# Designing a minibinder against Moubatin-like 5

Target, Moubatin-like 5 from Ornithodoros: MLQLVAFIAGCCIVATAKTTCQQGPVDARKSIVGPGTGKLYLVKSTCQQDICCLYTIPPPTGTPWPAPYPFGYKNKATGEWVKVTTGTVNGEGANVIDSDSGFGETNTTLLYSDYQNCAVGLFHGGKVTGGPHLELFKYSSAADDSQALQCCEQRFAAELEKQGKTATDVIEVNKDCDYPE

Starting binder, 68 residues: MSEEARRAVEAAKEALRARGIRSATYTVTAPDGVLYLKALRGGRIRASARVSKMPREGAYLVEILRER

The two are predicted to dock like this:
């Protein structure tokens, strides 16, 4: 359990901090919408891929399900962007289900979400793709500091260890991304 | 995006590259199980392609619809 220490009145530190990380089952639909504005960025993954800079545009609050879910990504080797405008998304329990209009479905099981800053998921791919991969996502409205993502980073690290993986299995995929508007 | 959709996108990009067409940005729409890819340059469409699945698994028909 994470403990936080609070600084009081400028000169002494004696405090027992409560954990603030969300507990319990993840609601995929709530996590897909997140703050209700902005984008969702894939920050890191255990999947070796030829793409980076993956982002989605979450549906606005109140959009009927399944919802439009545009997204884009960049080819690492060439720097070429691909923007997909016709995808859809649904949520079933903790599962995020993305559909490509007859080209297939992918499933991500959310392990953690605070619905405001970040989420951690287990990406299963489509039925023909191998192995589940651990992923950490950040909402575009989250602050660029380690405190905003602390609970997701802790859950990611715990799941990584549970899978018998190390930091060398992790690929950071959102560096130097000039995300399209 | 599913792995199959990514393969279809790459097949279309390869067909365009074989014609000397490369772009910094491609846009994709996928109505009715058919994938349309547009190669953009400076916000303008330079080329477009339609991709459909062939009866043979893992094979794609790429039809170039437009070149500039």
């Amino acid at each position: 359990m994470l403990q936080l220490v609070a600084f009081i009145a400028g000169c002494c530190i004696v405090a027992t901090a409560k954990t603030t990380c969300q507990q319990g089952p993840v609601d995929a639909r709530k996590s897909i919408v997140g703050p209700g504005t902005g984008k969702l960025y894939l920050v890191k993954s255990t999947c070796q891929q030829d793409i980076c800079c993956l982002y989605t545009i979450p549906p606005p609050t109140g959009t009927p399900w399944p919802a439009p879910y545009p997204f884009g990504y960049k080819n690492k080797a060439t720097g070429e962007w691909v923007k997909v405008t016709t995808g859809t998304v649904n949520g079933e329990g903790a599962n995020v289900i993305d559909s490509d209009s007859g080209f297939g479905e992918t499933n991500t099981t959310l392990l953690y979400s605070d619905y405001q800053n970040c989420a951690v998921g287990l990406f299963h791919g489509g039925k023909v793709t191998g192995g589940p991969h651990l992923e950490l996502f950040k909402y575009s409205s989250a602050a660029d500091d380690s405190q905003a993502l602390q609970c997701c980073e802790q859950r990611f690290a715990a799941e990584l260890e549970k899978q018998g993986k190390t930091a060398t299995d992790v690929i950071e995929v959102n560096k130097d991304c000039d995300y399209p508007e | 995006m599913s792995e199959e959709a990514r393969r279809a996108v790459e097949a279309a990009k390869e067909a365009l590259r074989a014609r000397g067409i490369r772009s910094a940005t491609y846009t994709v729409t996928a109505p009715d199980g058919v994938l349309y890819l547009k190669a953009l340059r400076g916000g303008r469409i330079r080329a477009s392609a339609r991709v459909s699945k062939m009866p043979r698994e893992g094979a794609y028909l790429v039809e170039i619809l437009r070149e500039r």

The site comprises a target strand running through W81 to V84, its flanking loops, and a neighboring stretch from D100 to T106. The binder's first strand pairs with the target strand through backbone hydrogen bonds, while its N-terminus and first helix lie alongside. All structures and outcomes here come from computation, not from measurement. Each candidate is built from the current lead, initially the starting binder, and compared with it.

## The N-terminus and the paired strand

The first candidate combines M1A and Y26L. Predicted affinity falls sharply, and no reliable binding arrangement emerges. In the lead, the N-terminal M1 rests against target F71, Y73, V84 and D100, a largely nonpolar patch suited to methionine. Y26, in the first strand, lies against target E80 and forms backbone hydrogen bonds with W81 and K83. Both replacements shrink a side chain, so either could leave a gap.

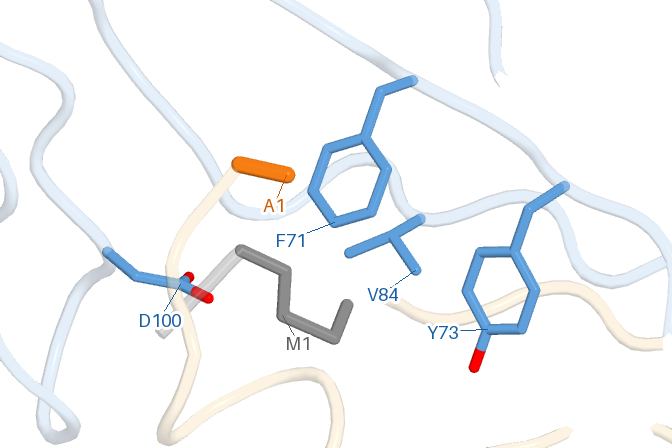
M1A beside target F71, Y73, V84 and D100, with the old side chain gray, the new one orange and target residues blue. Each close-up shows one of several predicted models, with close polar atoms joined by dashes; some don't hold up in repeat predictions, and the text doesn't count them.

A24V with L35K is predicted to destabilize the complex severely, leaving its geometry uncertain. A24, just before the first strand, bonds to target W81 through its backbone, which valine could also do. L35, in the second strand, touches the ring of target F103. A charged lysine is a plausible mismatch there, although the pair does not isolate it.

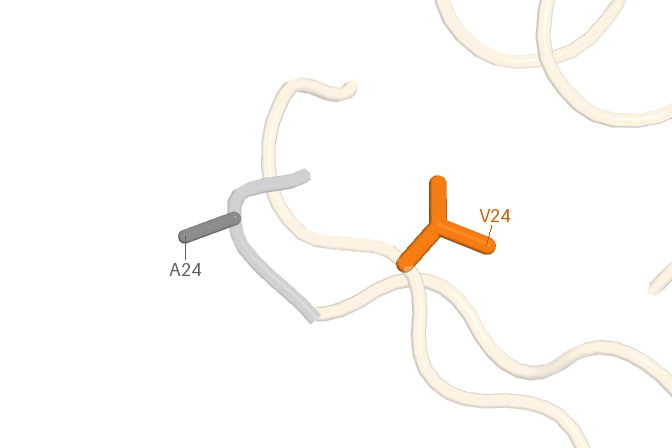
A24V, overlaid on the earlier design's pose.

The candidate with S2T, T25L and A30L outperforms the lead in silico. T2 keeps serine's hydrogen bonds to target D100 and the F103 backbone and, with an extra methyl group, extends its contact from G104 to D100, F103, E105 and T106. In the first strand, L25 meets target W81 and K83 as threonine did, while L30 retains backbone bonds to T86 and S101 and newly reaches F103. Binder E3 loses target T129, and G33 loses its bond to S101. Added nonpolar contact may explain the gain, but no single replacement can be credited. All three carry forward into the new lead.

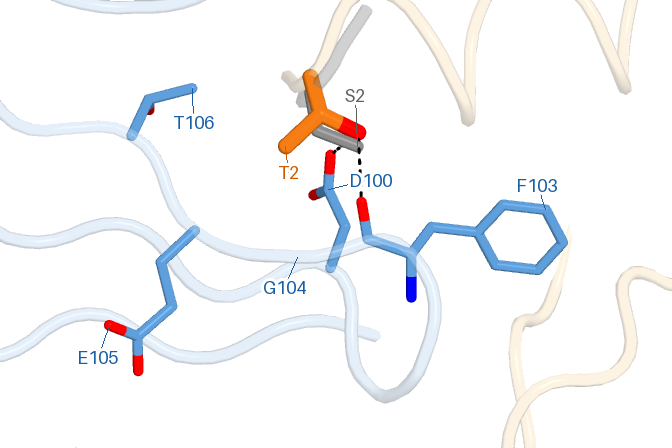
S2T among target D100, F103, G104, E105 and T106.

## The helix and the edges of the site

E3A with E57S leaves predicted affinity about level, so the lead stays. Binder E3, at the start of the helix, hydrogen-bonds to the backbone of target K127, and the loop residue E57 forms a salt bridge with that lysine. Neither replacement keeps a consistent contact, and the binder adopts a different pose. These interactions seem dispensable, though the shift complicates the comparison.

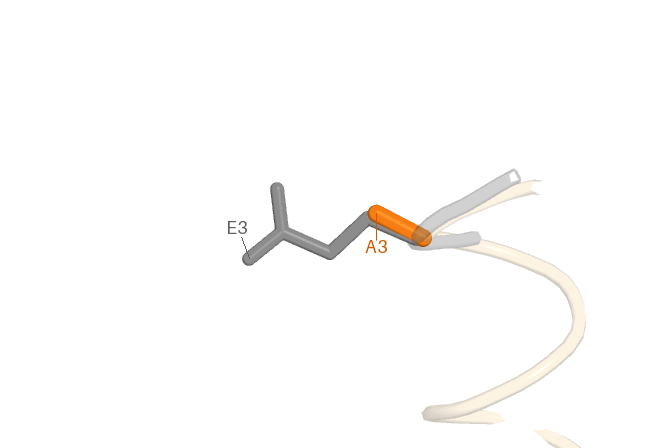
E3A, with the old binder overlaid on the new pose.

A large predicted loss follows E3I, A24G and K53R, and the binder cannot be placed with confidence. Beyond the lead's bonds from E3 to target K127 and from A24 to W81, this candidate puts K53 at stake. That third-strand lysine lies along target F103 and hydrogen-bonds to the G102 backbone. Arginine keeps the charge but may fit differently, and glycine could loosen the approach to the paired strand.

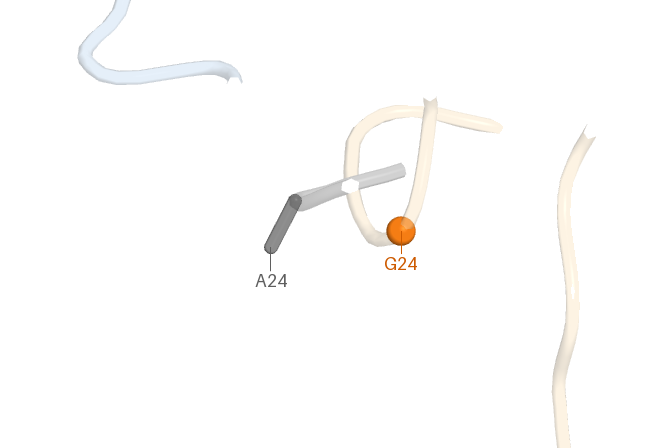
A24G, overlaid on the earlier design's pose.

R17P with E57Q underperforms badly in silico, yielding no dependable model. Both remove salt bridges: helical R17 pairs with target E80, and E57 with target K127. Since an earlier candidate gave up the E57 bridge at no evident cost, proline is the likelier cause. It lacks both arginine's charge and the backbone NH that sustains a helix.

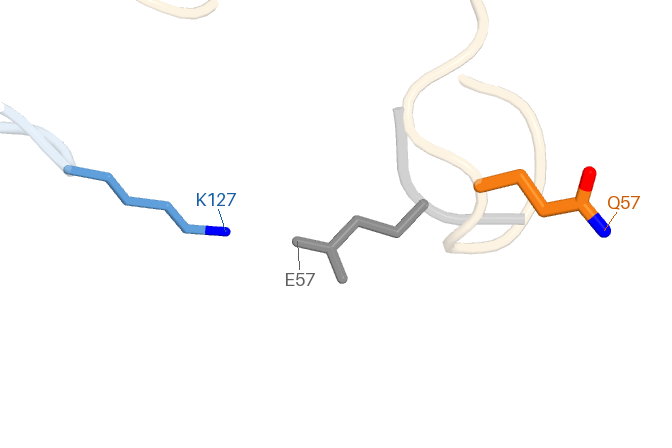
E57Q near target K127, overlaid on the earlier design's pose.

With T2Q and R6N, the binder is predicted to bind much more weakly. Q2 still touches target D100, G104 and T106, but trades threonine's hydrogen bonds to D100 and F103 for one to the E105 backbone. In the helix, N6 bonds to target Y73, abandoning arginine's contacts with Q49 and I51. Binder E3 gains target V128, but M1 loses V84, A5 loses D100, and L30 loses its S101 bond. Glutamine may be too long to hold the N-terminus as a short hydroxyl side chain does.

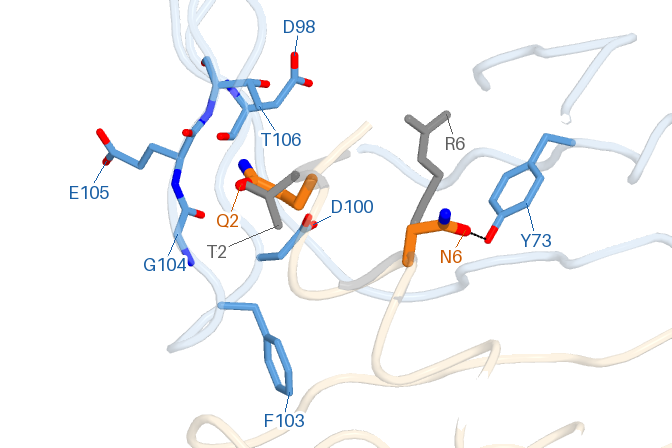
T2Q and R6N with target Y73, D98, D100 and F103 to T106.

## The strands and their adjoining loops

R22H, S23G and L35K together are predicted to destabilize the complex greatly, and no trustworthy arrangement results. In the lead, loop residues R22 and S23 only graze target E80, whereas L35 contacts target F103. This second appearance of L35K strengthens the suspicion that position 35 needs a nonpolar side chain, but the loop changes may also contribute.

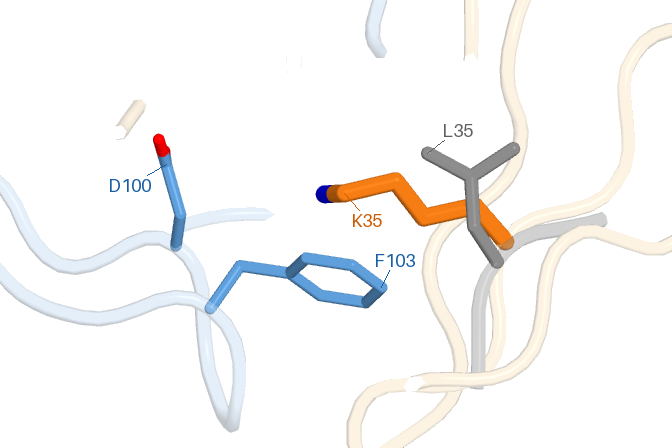
L35K near target D100 and F103, overlaid on the earlier design's pose.

For Y26F, V28T and E57Y, predicted affinity drops steeply and the binding mode is unresolved. Y26F removes a hydroxyl from a residue lying against target E80. V28 forms backbone bonds with target K83 and T85 and touches V84, so threonine brings a polar group to a nonpolar contact. E57Y gives up the salt bridge to target K127. The strand changes are plausible causes, though neither is tested alone.

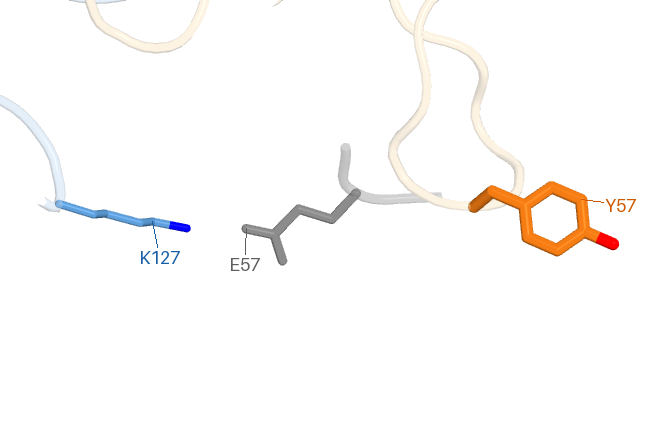
E57Y near target K127, overlaid on the earlier design's pose.

The combination of A24K, T29V and G33H brings a large predicted loss, with no credible placement of the binder. In the lead, A24 bonds to target W81, T29 touches T86 from the first strand, and G33 skirts S101 to F103 from the following loop. Histidine might crowd that loop or disfavor a bend that glycine allows, but the contacts do not identify a cause.

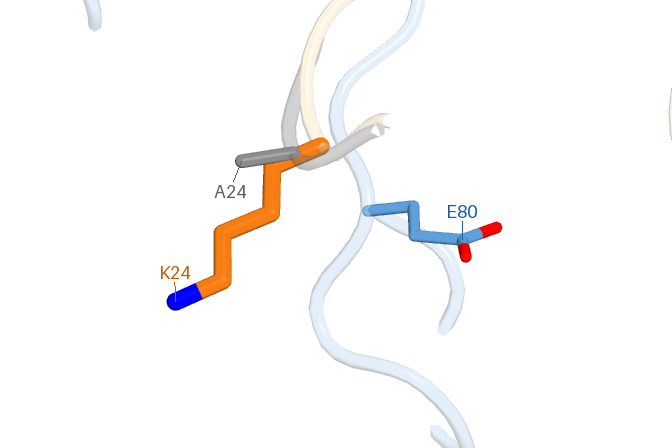
A24K near target E80, overlaid on the earlier design's pose.

T29E with P31E is predicted to stabilize the complex. The local contacts hardly explain why: E29 still touches target T86, and E31, ending the first strand, only brushes S101 as proline did. Elsewhere, binder R22 gains a salt bridge to target E80, V28 reaches V82, and D32 takes up a backbone bond to S101 while L30 loses its own. Removing proline may let the strand's end settle differently. Both replacements carry forward into the new lead.

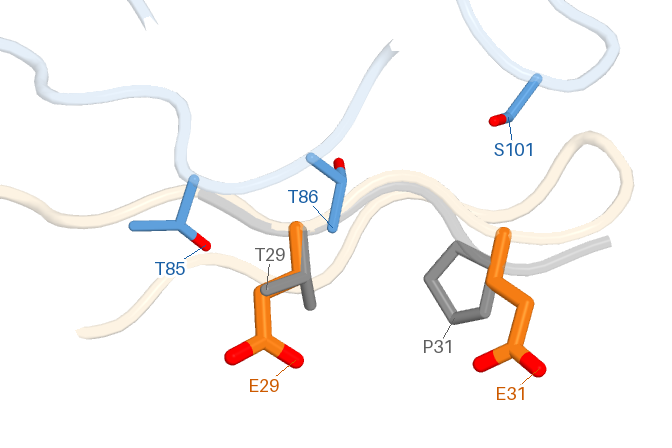
T29E and P31E beside target T85, T86 and S101.

## Side-chain size around V82 and F103

The candidate carrying E4R, A24V and L30Y underperforms the lead in silico. Helical R4 still touches target F103, and V24 keeps the backbone bond to W81. Y30 retains target T86 and D100 and adds V84, G87 and S101, but loses leucine's contact with F103. The ring may be too bulky to occupy the same niche, although the charge reversal at position 4 could also matter.

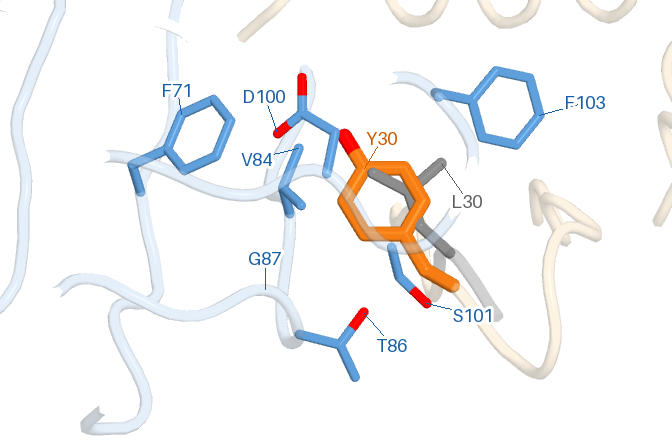
L30Y among target F71, V84, T86, G87, D100, S101 and F103.

E3A, V9I and A18E, all in the helix, make no appreciable difference to predicted affinity and are not kept. A3 touches target V128 as glutamate did, I9 preserves valine's nonpolar contact with V82, and position 18 has no consistent target partner in either form. Binder V28 loses target V82. The extra carbon at position 9 appears to be accommodated without clear benefit.

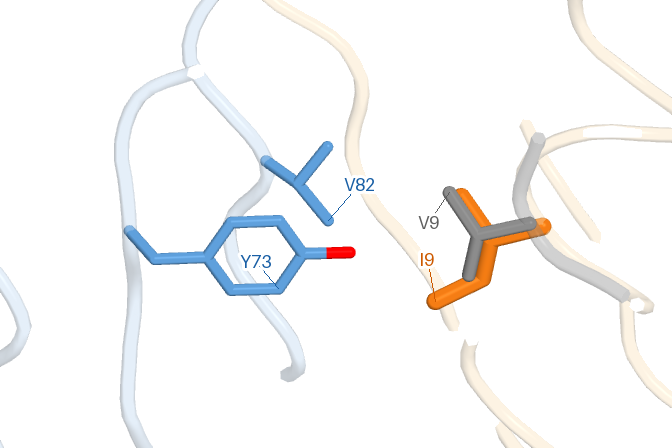
V9I beside target Y73 and V82.

T2S, K13V and Y26F give a candidate predicted to bind far more weakly, without a well-defined complex. Serine at position 2 made the hydrogen bonds to target D100 and F103 in the starting binder, so it seems an unlikely sole cause. K13V removes a salt bridge from the helix to target E80, and Y26F strips the hydroxyl from another neighbor of E80. Losing polar partners around this acid may be costly.

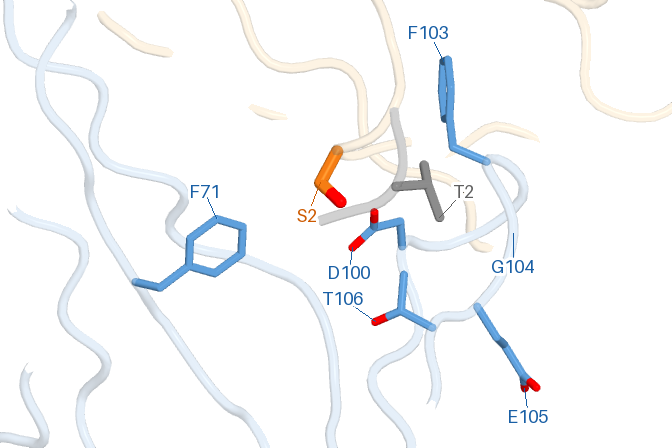
T2S near target F71, D100 and F103 to T106, overlaid on the earlier design's pose.

Predicted affinity falls heavily with E29K and L35W, and the binder's position is again uncertain. E29K reverses the charge beside target T86, while L35W puts a much larger side chain where leucine meets target F103. Together with the lysine variants, this suggests that position 35 needs moderate size as well as nonpolar character, although it is never changed alone.

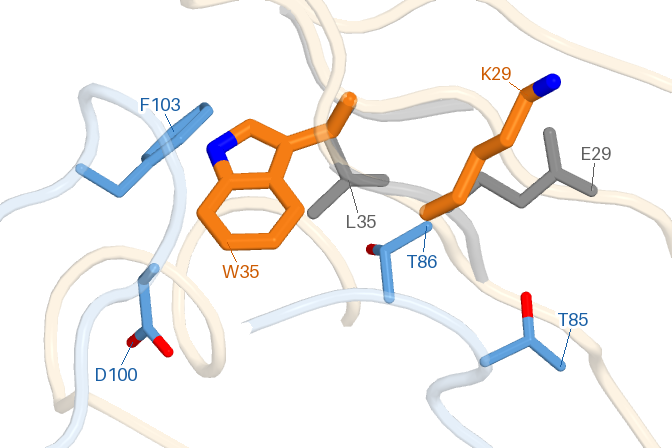
E29K and L35W near target T85, T86, D100 and F103, overlaid on the earlier design's pose.

E3W with A24M performs on a par with the lead in silico and is not retained. W3 touches target V128, as the smaller residues did. M24 keeps the backbone bond to target W81 and adds contact with G79 and E80. Binder R6 gains a hydrogen bond to target Q49, while R22 loses its E80 salt bridge. The extra bulk at these edges brings no net predicted gain.

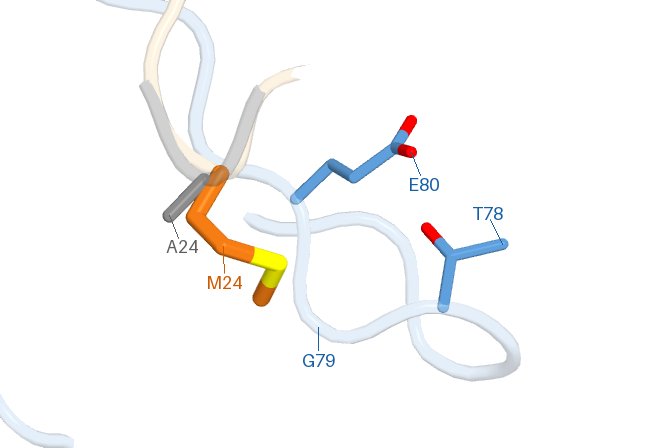
A24M beside target T78, G79 and E80.

E3A with L30M leaves predicted binding essentially unchanged, and the lead stands. A3 has no consistent target contact here, and R6 gains a bond to target Q49. M30 reproduces leucine's backbone bond to target T86 and its contacts with D100 and F103. A flexible nonpolar side chain of similar size seems to serve equally well.

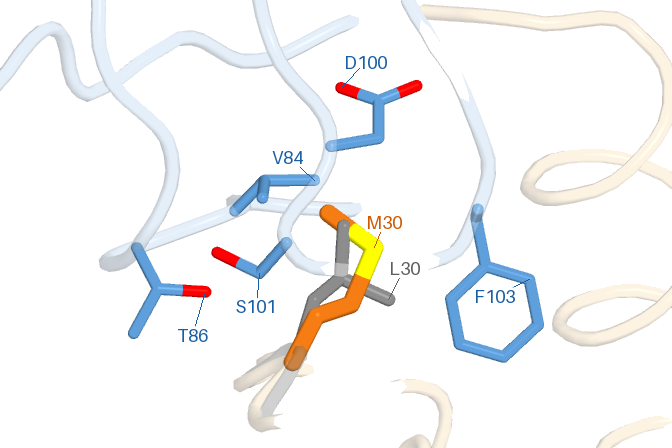
L30M among target V84, T86, D100, S101 and F103.

## What the target wants from a binder

The best design carries S2T, T25L, T29E, A30L and P31E. It is predicted to bind far more tightly than the starting binder, with a confidently modelled interface.

Final binder: MTEEARRAVEAAKEALRARGIRSALYTVELEDGVLYLKALRGGRIRASARVSKMPREGAYLVEILRER

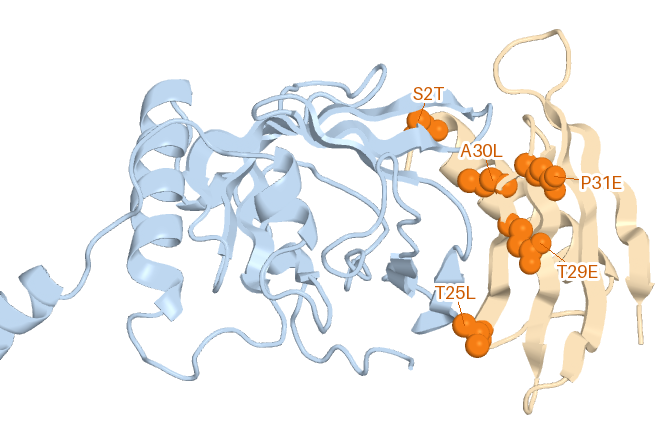
The final complex, with the target pale blue, the binder pale orange and side chains that differ from the start as orange spheres.

The predictions favor an intact strand pairing, with binder A24, Y26, V28 and L30 bonding through their backbones to target W81, K83, T85 and T86, and D32 and G33 continuing to S101. They favor keeping tyrosine at 26 and valine at 28, with leucine at 25 and glutamates at 29 and 31 supported only as parts of combinations.

Target F103 appears to want moderately sized nonpolar neighbors: leucine or methionine at binder position 30 and leucine at 35, alongside A5, A8 and the hydrocarbon stem of K53. At the N-terminus, the favored arrangement has M1 against target F71, Y73 and V84, and a short hydroxyl side chain at position 2 bonding to D100. Target E80 is met by the positive charges of binder K13, R17 and R22, and target D50 by R6. Position 3 accepts both small and large residues.

The predictions argue against proline within the helix, glutamine at 2, bulky rings at 30 or 35, lysine at 35, and loss of K13 or Y26 beside target E80. Because every candidate combines replacements, these preferences remain inferences about computed complexes.